# Shaping a nanobody against an AbiEii toxin

This site asks a binder to cover greasy side chains scattered among acidic and basic ones, without burying a charge that has no partner. The target was an AbiEii nucleotidyltransferase toxin from a Chloroflexota type IV toxin-antitoxin system.

Target sequence: MVSDAYRTVLRRLVSELDGVNWVLTGSLSFALRGLPLEPHDIDIQTDQAGAYMIERRFAAQVQRPVTFVESDRMRSYLGALLLDGLTVEIMGDIQKRPETGDWEPPVELYRYKRYIDIAGMRVPVLSLAYEAEAYRRMGRLERAEMLRRAALQEA

Starting nanobody: QVQLQESGGGLVQAGGSLRLSCAVSGSISDLIFLDWYRQAPGKQRELVASLDTRGRTFYADSVKGRFTITRDNAKNTVYLQMNSLKPEDTAVYYCHAFYFWEPDGDGSDHYWGQGTQVTVSS

Co-folded model of the target and the binder:
């Protein structure tokens, strides 16, 4: 169940991020679309410029300054806000790398951006079909199948 | 299961030192940050020190020059050396780990220890 705390923070984000190329993703996005998931935080994907723009607009609430980070298979401009006790994760220009291969380009969010209407808010999200394929490629097959089935009902 | 266990807290006089330890068990795949946060009574939890996968560090301005975060890769243990302690450093200190993606497959990217109390007396 999505609590009022999440809705309040989400309303602030929708209001304050006008002009930023962003989407809501992760378990909150899926829960708002009817999947039986418990959100743990609020996850945002954006581009590099958007990550720093969000950091600047919420300067008093920055928990972790935006910086470029890299693991063996993922890299991003990553930061975090603390809003009303909830963590908002910022992931700019997220890139993935297969175990043997080169870094894939950042995804062009506009290709997969969709909107949902929640409590009077128009929330940008990623298409569930795109999310399903992303989780499948990460090896999260159960999550990917859940998302794929939900995508078939998203009309 | 990723688990974090802090130790090393206690009571110390102003100007003294403490060293906090945090043992990390479970998967270290896609681990991005190992951090120390603190929360004083009536305040929000704040990031105190952070160590990323390349060994880069971040420190809150209030502790810069006094605190040092380090890691022992062989023991999967992160340390916070706290020198020149002040009464305003009094807080519960939490070890924290952030992963790019769910190391346990359950949707969790953040792991927290239970916290260790640090009390700095005048």
């Amino acid at each position: 169940m999505v609590s009022d705390a999440y809705r309040t923070v989400l309303r602030r984000l929708v209001s304050e991020l006008d002009g930023v190329n962003w989407v809501l993703t992760g378990s909150l996005s899926f829960a708002l679309r009817g999947l039986p998931l418990e959100p743990h935080d609020i996850d945002i994907q954006t581009d590099q410029a958007g990550a720093y723009m969000i950091e600047r607009r919420f300067a008093a609430q920055v928990q972790r300054p935006v910086t470029f980070v890299e693991s063996d298979r993922m890299r991003s401009y990553l930061g975090a806000l603390l809003l009303d006790g909830l963590t908002v994760e910022i992931m700019g220009d997220i890139q993935k790398r297969p175990e043997t291969g080169d870094w894939e380009p950042p995804v062009e969010l506009y290709r997969y951006k969709r909107y949902i209407d929640i409590a009077g808010m128009r929330v940008p999200v990623l298409s569930l079909a795109y999310e399903a394929e992303a989780y499948r490629r990460m090896g999260r097959l159960e999550r990917a199948e859940m998302l794929r089935r939900a995508a078939l009902q998203e009309a | 299961q990723v688990q974090l266990q802090e130790s090393g807290g206690g009571l110390v006089q102003a100007g003294g030192s403490l060293r906090l330890s945090c043992a990390v068990s479970g998967s270290i795949s896609d681990l991005i940050f190992l951090d120390w946060y603190r929360q004083a009574p009536g305040k929000q939890r704040e990031l105190v020190a952070s160590l990323d996968t390349r060994g880069r560090t971040f420190y809150a301005d209030s502790v810069k020059g006094r605190f040092t975060i380090t890691r022992d890769n062989a023991k999967n243990t992160v340390y916070l050396q706290m020198n020149s302690l002040k009464p305003e450093d009094t807080a519960v200190y939490y070890c924290h780990a952030f992963y790019f993606w769910e190391p346990d497959g359950d949707g969790s990217d953040h792991y927290w220890g239970q916290g260790t109390q640090v009390t700095v007396s005048s």

All structures and binding outcomes here were predicted computationally, not measured. Numbering is sequential along each chain, with no antibody scheme. Mutations are always in the nanobody, and each mutant was compared with the parent sequence, meaning the best design so far.

## The Arg64 patch and CDR3

When Ser50Gly was modeled, the complex was essentially unaffected. The serine's hydrogen bond to target Arg64 disappeared, so that bond seemed dispensable, perhaps because binder Asp35 also paired with the arginine. The parent sequence stayed.

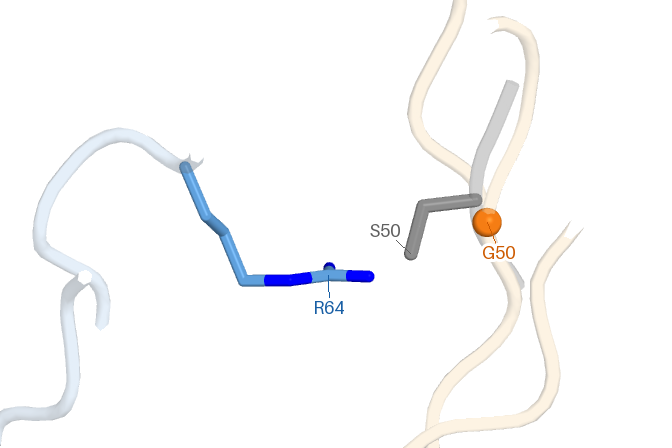
Ser50Gly beside target Arg64, with the old side chain gray, the new one orange and target residues blue. Only one of the repeated predictions is pictured each time, with dashes for its possible hydrogen bonds; a bond that most other predictions lack is treated as absent in the text.

Introduce Ser50Tyr + Phe100Leu + Ser108Leu and the prediction was a steep decline in binding. No reliable pose emerged to explain it. Tyrosine may have crowded target Arg64, but all three mutations were suspects.

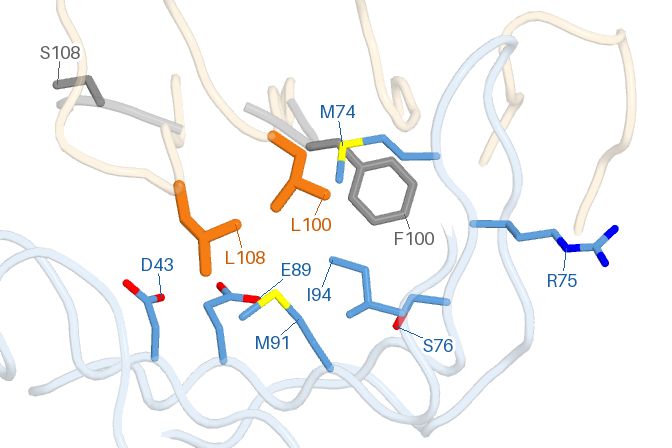
Phe100Leu and Ser108Leu near target Met74, Glu89 and Met91.

In silico, the Gly107Met variant's affinity improved, making it the parent sequence. Glycine had only grazed target His40 and Arg143, whereas methionine packed against Met91 and Ile94. A flexible nonpolar side chain plausibly suited that greasy patch. Binder Pro103 and Asp106 also gained hydrogen bonds to target Arg140 and Ser27, respectively.

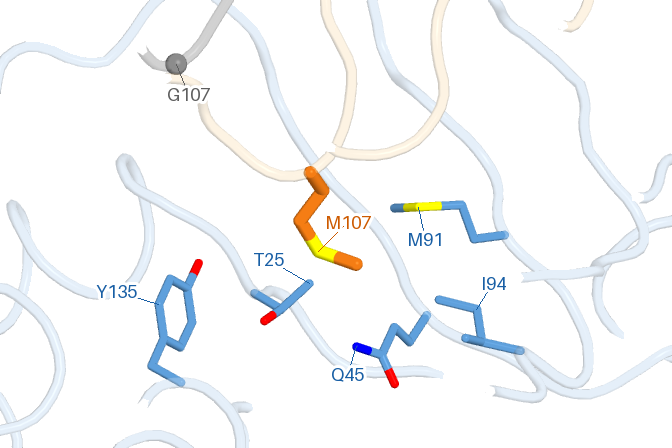
Gly107Met near target Met91 and Ile94, with the old binder laid onto the new pose.

When Phe33Ile + Arg54Leu + Ser108Arg was modeled, the complex was strongly destabilized. Phe33 had covered target Arg64, Val69 and Leu78, and Arg54 had paired with Glu70. Without a trustworthy pose, the cause remained open.

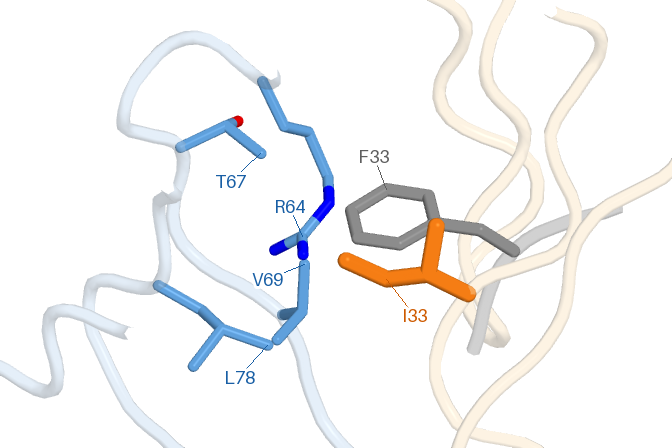
Phe33Ile near target Arg64, Thr67, Val69 and Leu78.

## Aromatic residues around Met74

Phe100Val gave no real shift in predicted binding and was not kept. The ring had lain against target Met74, Arg75, Ser76 and Leu78, while valine reached only Met74. New contacts elsewhere, including binder Ile32 on that methionine, may have compensated.

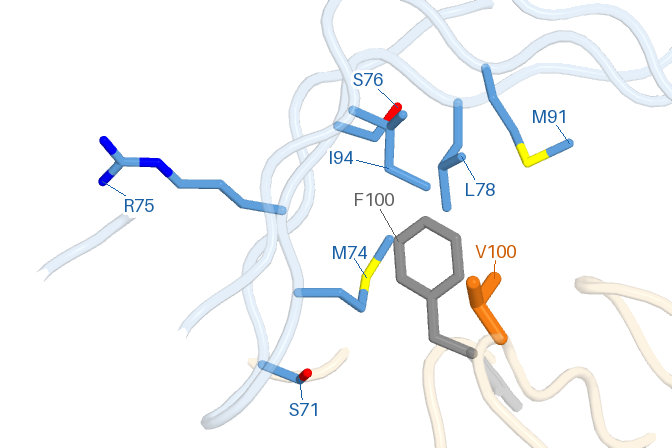
Phe100Val near target Met74, Arg75, Ser76 and Leu78.

The computed affinity of Ile32Val + Phe98Leu + Trp101Tyr + Pro103His improved, and all four were carried forward. Val32 kept target Val69 but lost Ser71, Leu98 kept Leu78, Tyr101 kept Met74 and Met138, and His103 retained the backbone hydrogen bond to Arg140. Binder Ser108 gained a hydrogen bond to target Glu89. Such similar contacts did not clearly explain the gain.

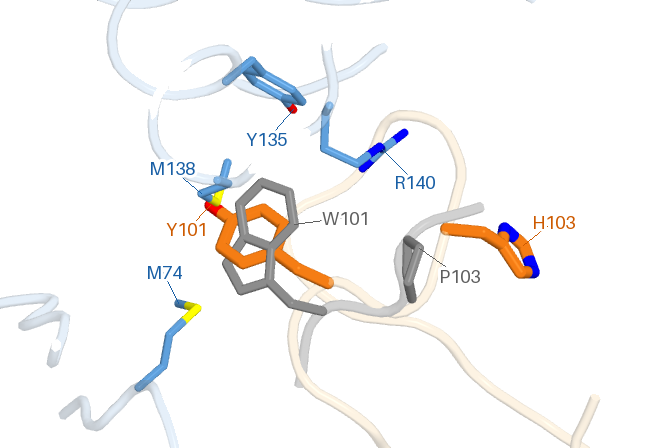
Trp101Tyr and Pro103His near target Met74, Met138 and Arg140.

## The basic and acidic patches

When Phe33Gln + Phe58Trp + Asp104Tyr + Met107Gln was modeled, the complex was greatly destabilized. The pose shifted, and binder Asp35 lost its salt bridge to target Arg64. Tyr104 traded salt bridges to target Arg140 and Arg143 for contacts with Leu78, Glu89 and Met91, while Trp58 stayed on Pro65. Both glutamines gave up nonpolar packing, so lost burial and lost charge pairing may each have mattered.

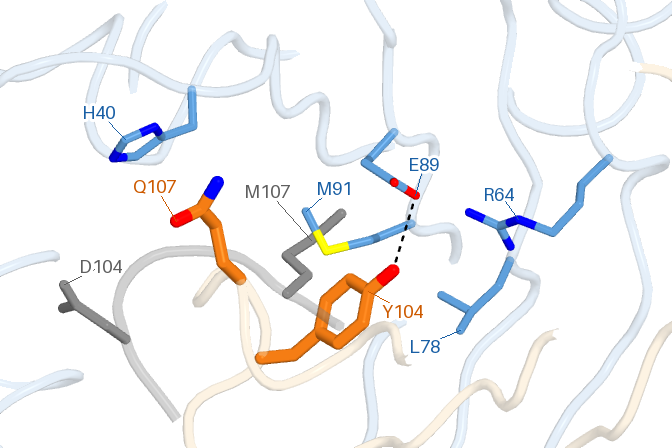
Asp104Tyr and Met107Gln near target His40, Leu78, Glu89 and Met91, with the old binder laid onto the new pose.

Introduce His110Tyr alone and predicted binding fell sharply. Histidine had hydrogen-bonded to target Glu89, but tyrosine rested against Asp41 instead, and binder Ser108 lost Glu89 too. The longer side chain apparently could not present a donor in the same place.

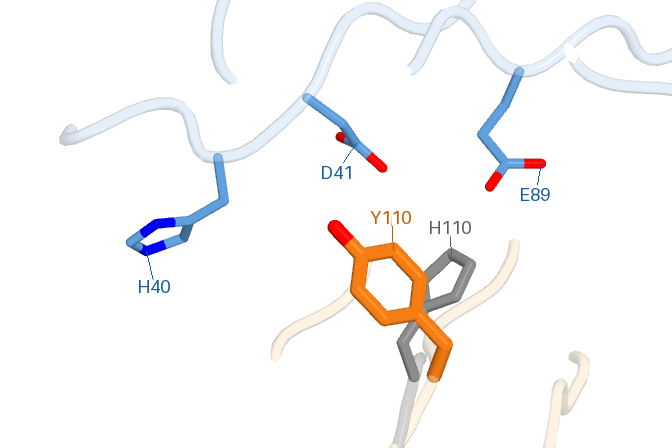
His110Tyr near target His40, Asp41 and Glu89.

## The CDR3 tip and its neighbors

In silico, Arg54Leu + His103Ala + Gly105Pro improved on the parent sequence's affinity and replaced it. Pro105 kept glycine's backbone hydrogen bond to target Tyr135 and added packing on Ser27, Phe30 and His40. Ala103 lost the bond to Arg140, and position 54 had no stable contact before or after. Binder Asp30 exchanged its salt bridge to target Arg73 for contacts with Ser71 and Asp72. Proline may have filled space and stiffened the loop, though it was not tested alone.

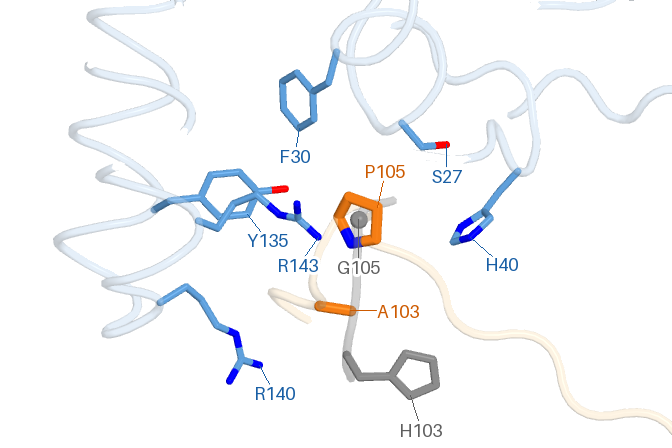
Gly105Pro and His103Ala near target Ser27, Phe30, His40, Tyr135 and Arg140.

When Thr53Asn + Tyr101Trp + Asp106Leu was modeled, the complex became far less stable. Asn53 gained a hydrogen bond to the backbone of target Glu70, and Trp101, like the tyrosine, made only glancing contact. Leucine gave up aspartate's hydrogen bonds to target Ser27 and His40 for little packing, a plausible cost. Binder Asp30 also lost its contacts with Ser71 and Asp72.

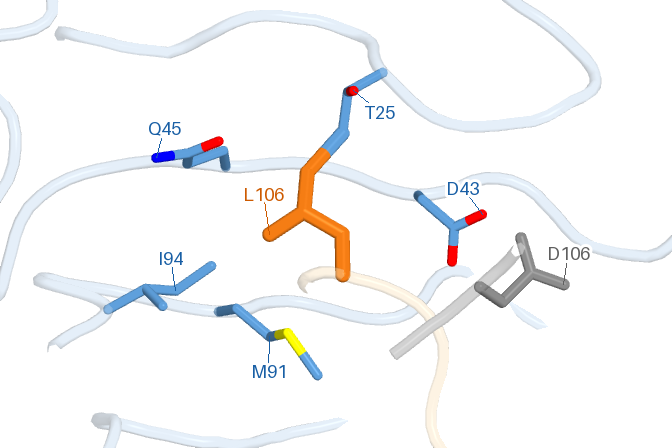
Asp106Leu near target Thr25, Gln45, Met91 and Ile94, with the old binder laid onto the new pose.

Val32Thr + His96Tyr + Phe100Leu + Asp104Trp brought a large decline in predicted binding. Tyr96 packed on target Arg64, but the pose moved. Thr32 left Ser71, Leu100 lost the ring's broad contact around Met74, and Trp104 forfeited the Arg143 salt bridge. Since valine had been tolerated at position 100 in an earlier parent, the missing ring was not necessarily responsible.

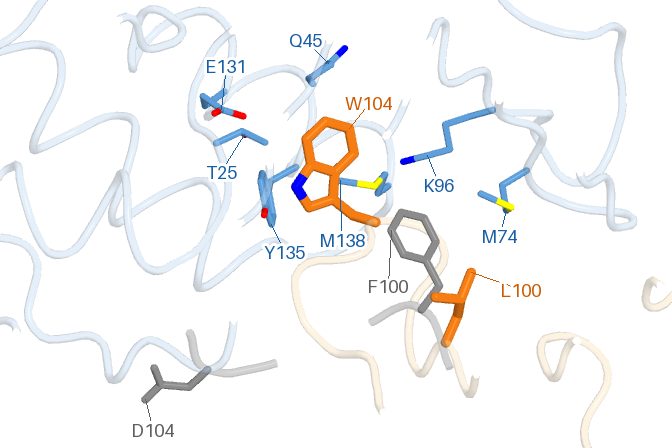
Asp104Trp and Phe100Leu near target Met74, Lys96 and Met138, with the old binder laid onto the new pose.

## CDR1 and the CDR3 flanks

The computed affinity of Asp30Gln + Phe33Tyr + Thr53Val + Leu98Ile dropped far below the parent's. Asp30 had contacted target Ser71 and Asp72, and Phe33 had covered Arg64, Thr67 and Val69. The other two positions had contributed little contact, but no dependable pose remained to assign blame.

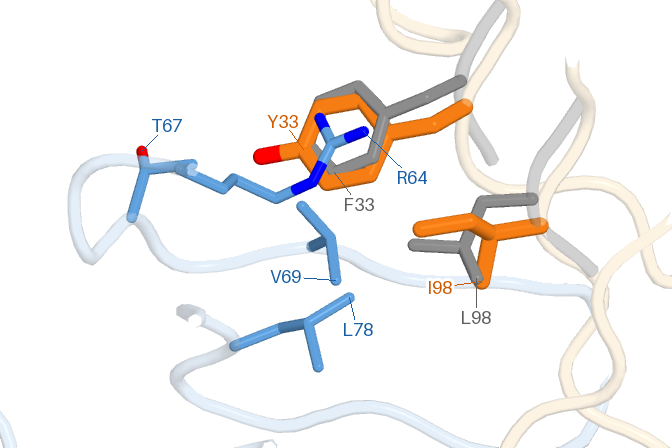
Phe33Tyr and Leu98Ile near target Arg64, Thr67, Val69 and Leu78.

When Phe33Tyr + Asp106Arg + Ser108Tyr was modeled, the complex was severely destabilized. Tyr33 kept target Arg64 and Val69, Arg106 paired with Glu131, and Tyr108 hydrogen-bonded to Asp43 while packing on Glu89 and Met91. These additions apparently did not offset the contacts lost by binder Asp106 and Asp30.

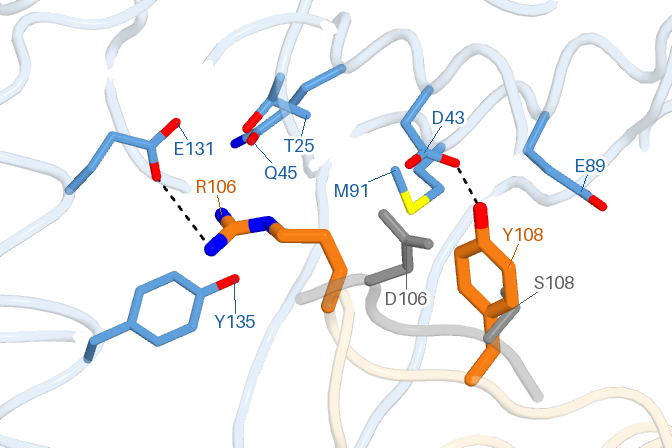
Asp106Arg and Ser108Tyr near target Asp43, Glu89, Met91 and Glu131.

Introduce Leu98Asp + Tyr101Arg + Asp106Asn and the prediction was much weaker binding. Two lightly contacting residues became charged: Asp98 paired with target Arg64 but sat near Glu89, and Arg101 paired with Asp41, Asp43 and Glu89. Asn106 lost the bonds to Ser27 and His40. The new salt bridges may not have repaid that loss and the cost of stripping water from the charges.

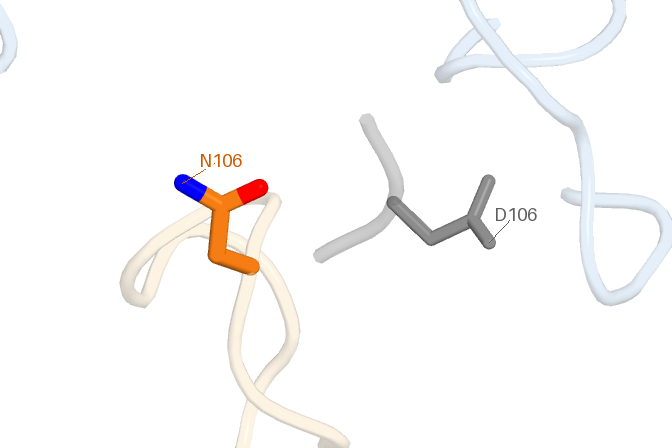
Asp106Asn, with the old binder laid onto the new pose and no target residue close enough to draw.

## The CDR2 edge

In silico, the Asp52Ser variant's affinity was on par with the parent's, so it was not kept. Neither residue made steady contact. Binder Leu54 gained packing on target Phe68 and Val69 while binder Arg56 lost its hydrogen bond to the Phe68 backbone, perhaps an even trade.

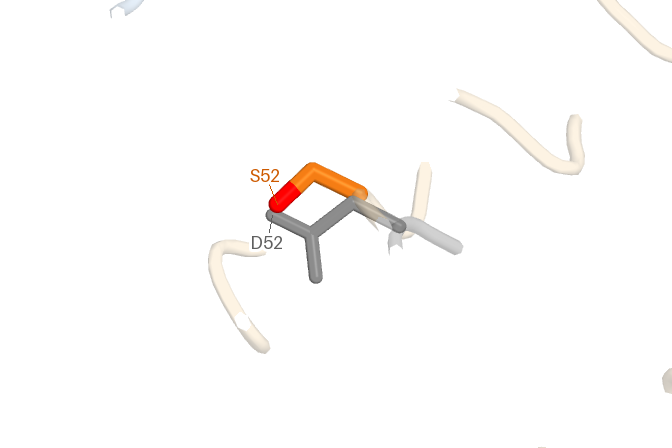
Asp52Ser, with no target residue close enough to draw.

## What this target wants

The best design carried Ile32Val + Arg54Leu + Phe98Leu + Trp101Tyr + Pro103Ala + Gly105Pro + Gly107Met. It had a confidently modeled interface and far better predicted binding than the starting nanobody.

Best sequence: QVQLQESGGGLVQAGGSLRLSCAVSGSISDLVFLDWYRQAPGKQRELVASLDTLGRTFYADSVKGRFTITRDNAKNTVYLQMNSLKPEDTAVYYCHALYFYEADPDMSDHYWGQGTQVTVSS

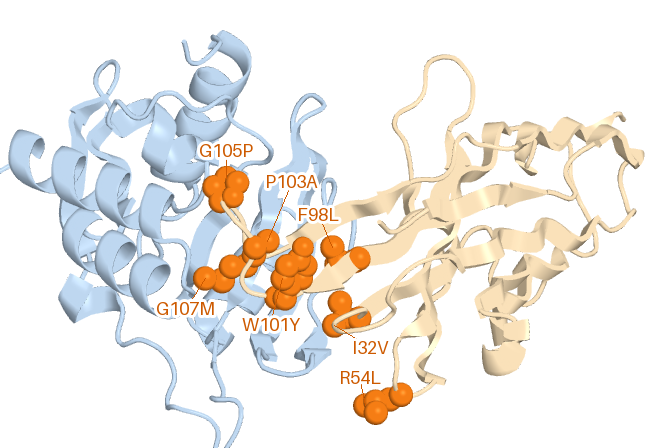
The whole final complex, with the target pale blue, the binder pale orange and side chains that differ from the start as orange spheres.

Single mutations gave the firmest lessons. The predictions favored a flexible nonpolar side chain at binder position 107, against target Met91 and Ile94, and histidine at 110, bonding to Glu89. Binder positions 50, 52 and 100 each tolerated a smaller residue.

With less certainty, they favored Pro105 against target Phe30 and His40, Phe33 over Arg64 and Val69, Asp104 beside Arg143, and Asp106 bonding to Ser27 and His40. Every replacement of Phe33, Asp104 or Asp106 fared much worse, though always alongside other mutations. Binder Asp35 supplied the counter-charge for target Arg64 but was never varied.

The predictions argued against tyrosine at 110, and against trading the polar contacts of the CDR3 aspartates for bulk or for salt bridges elsewhere.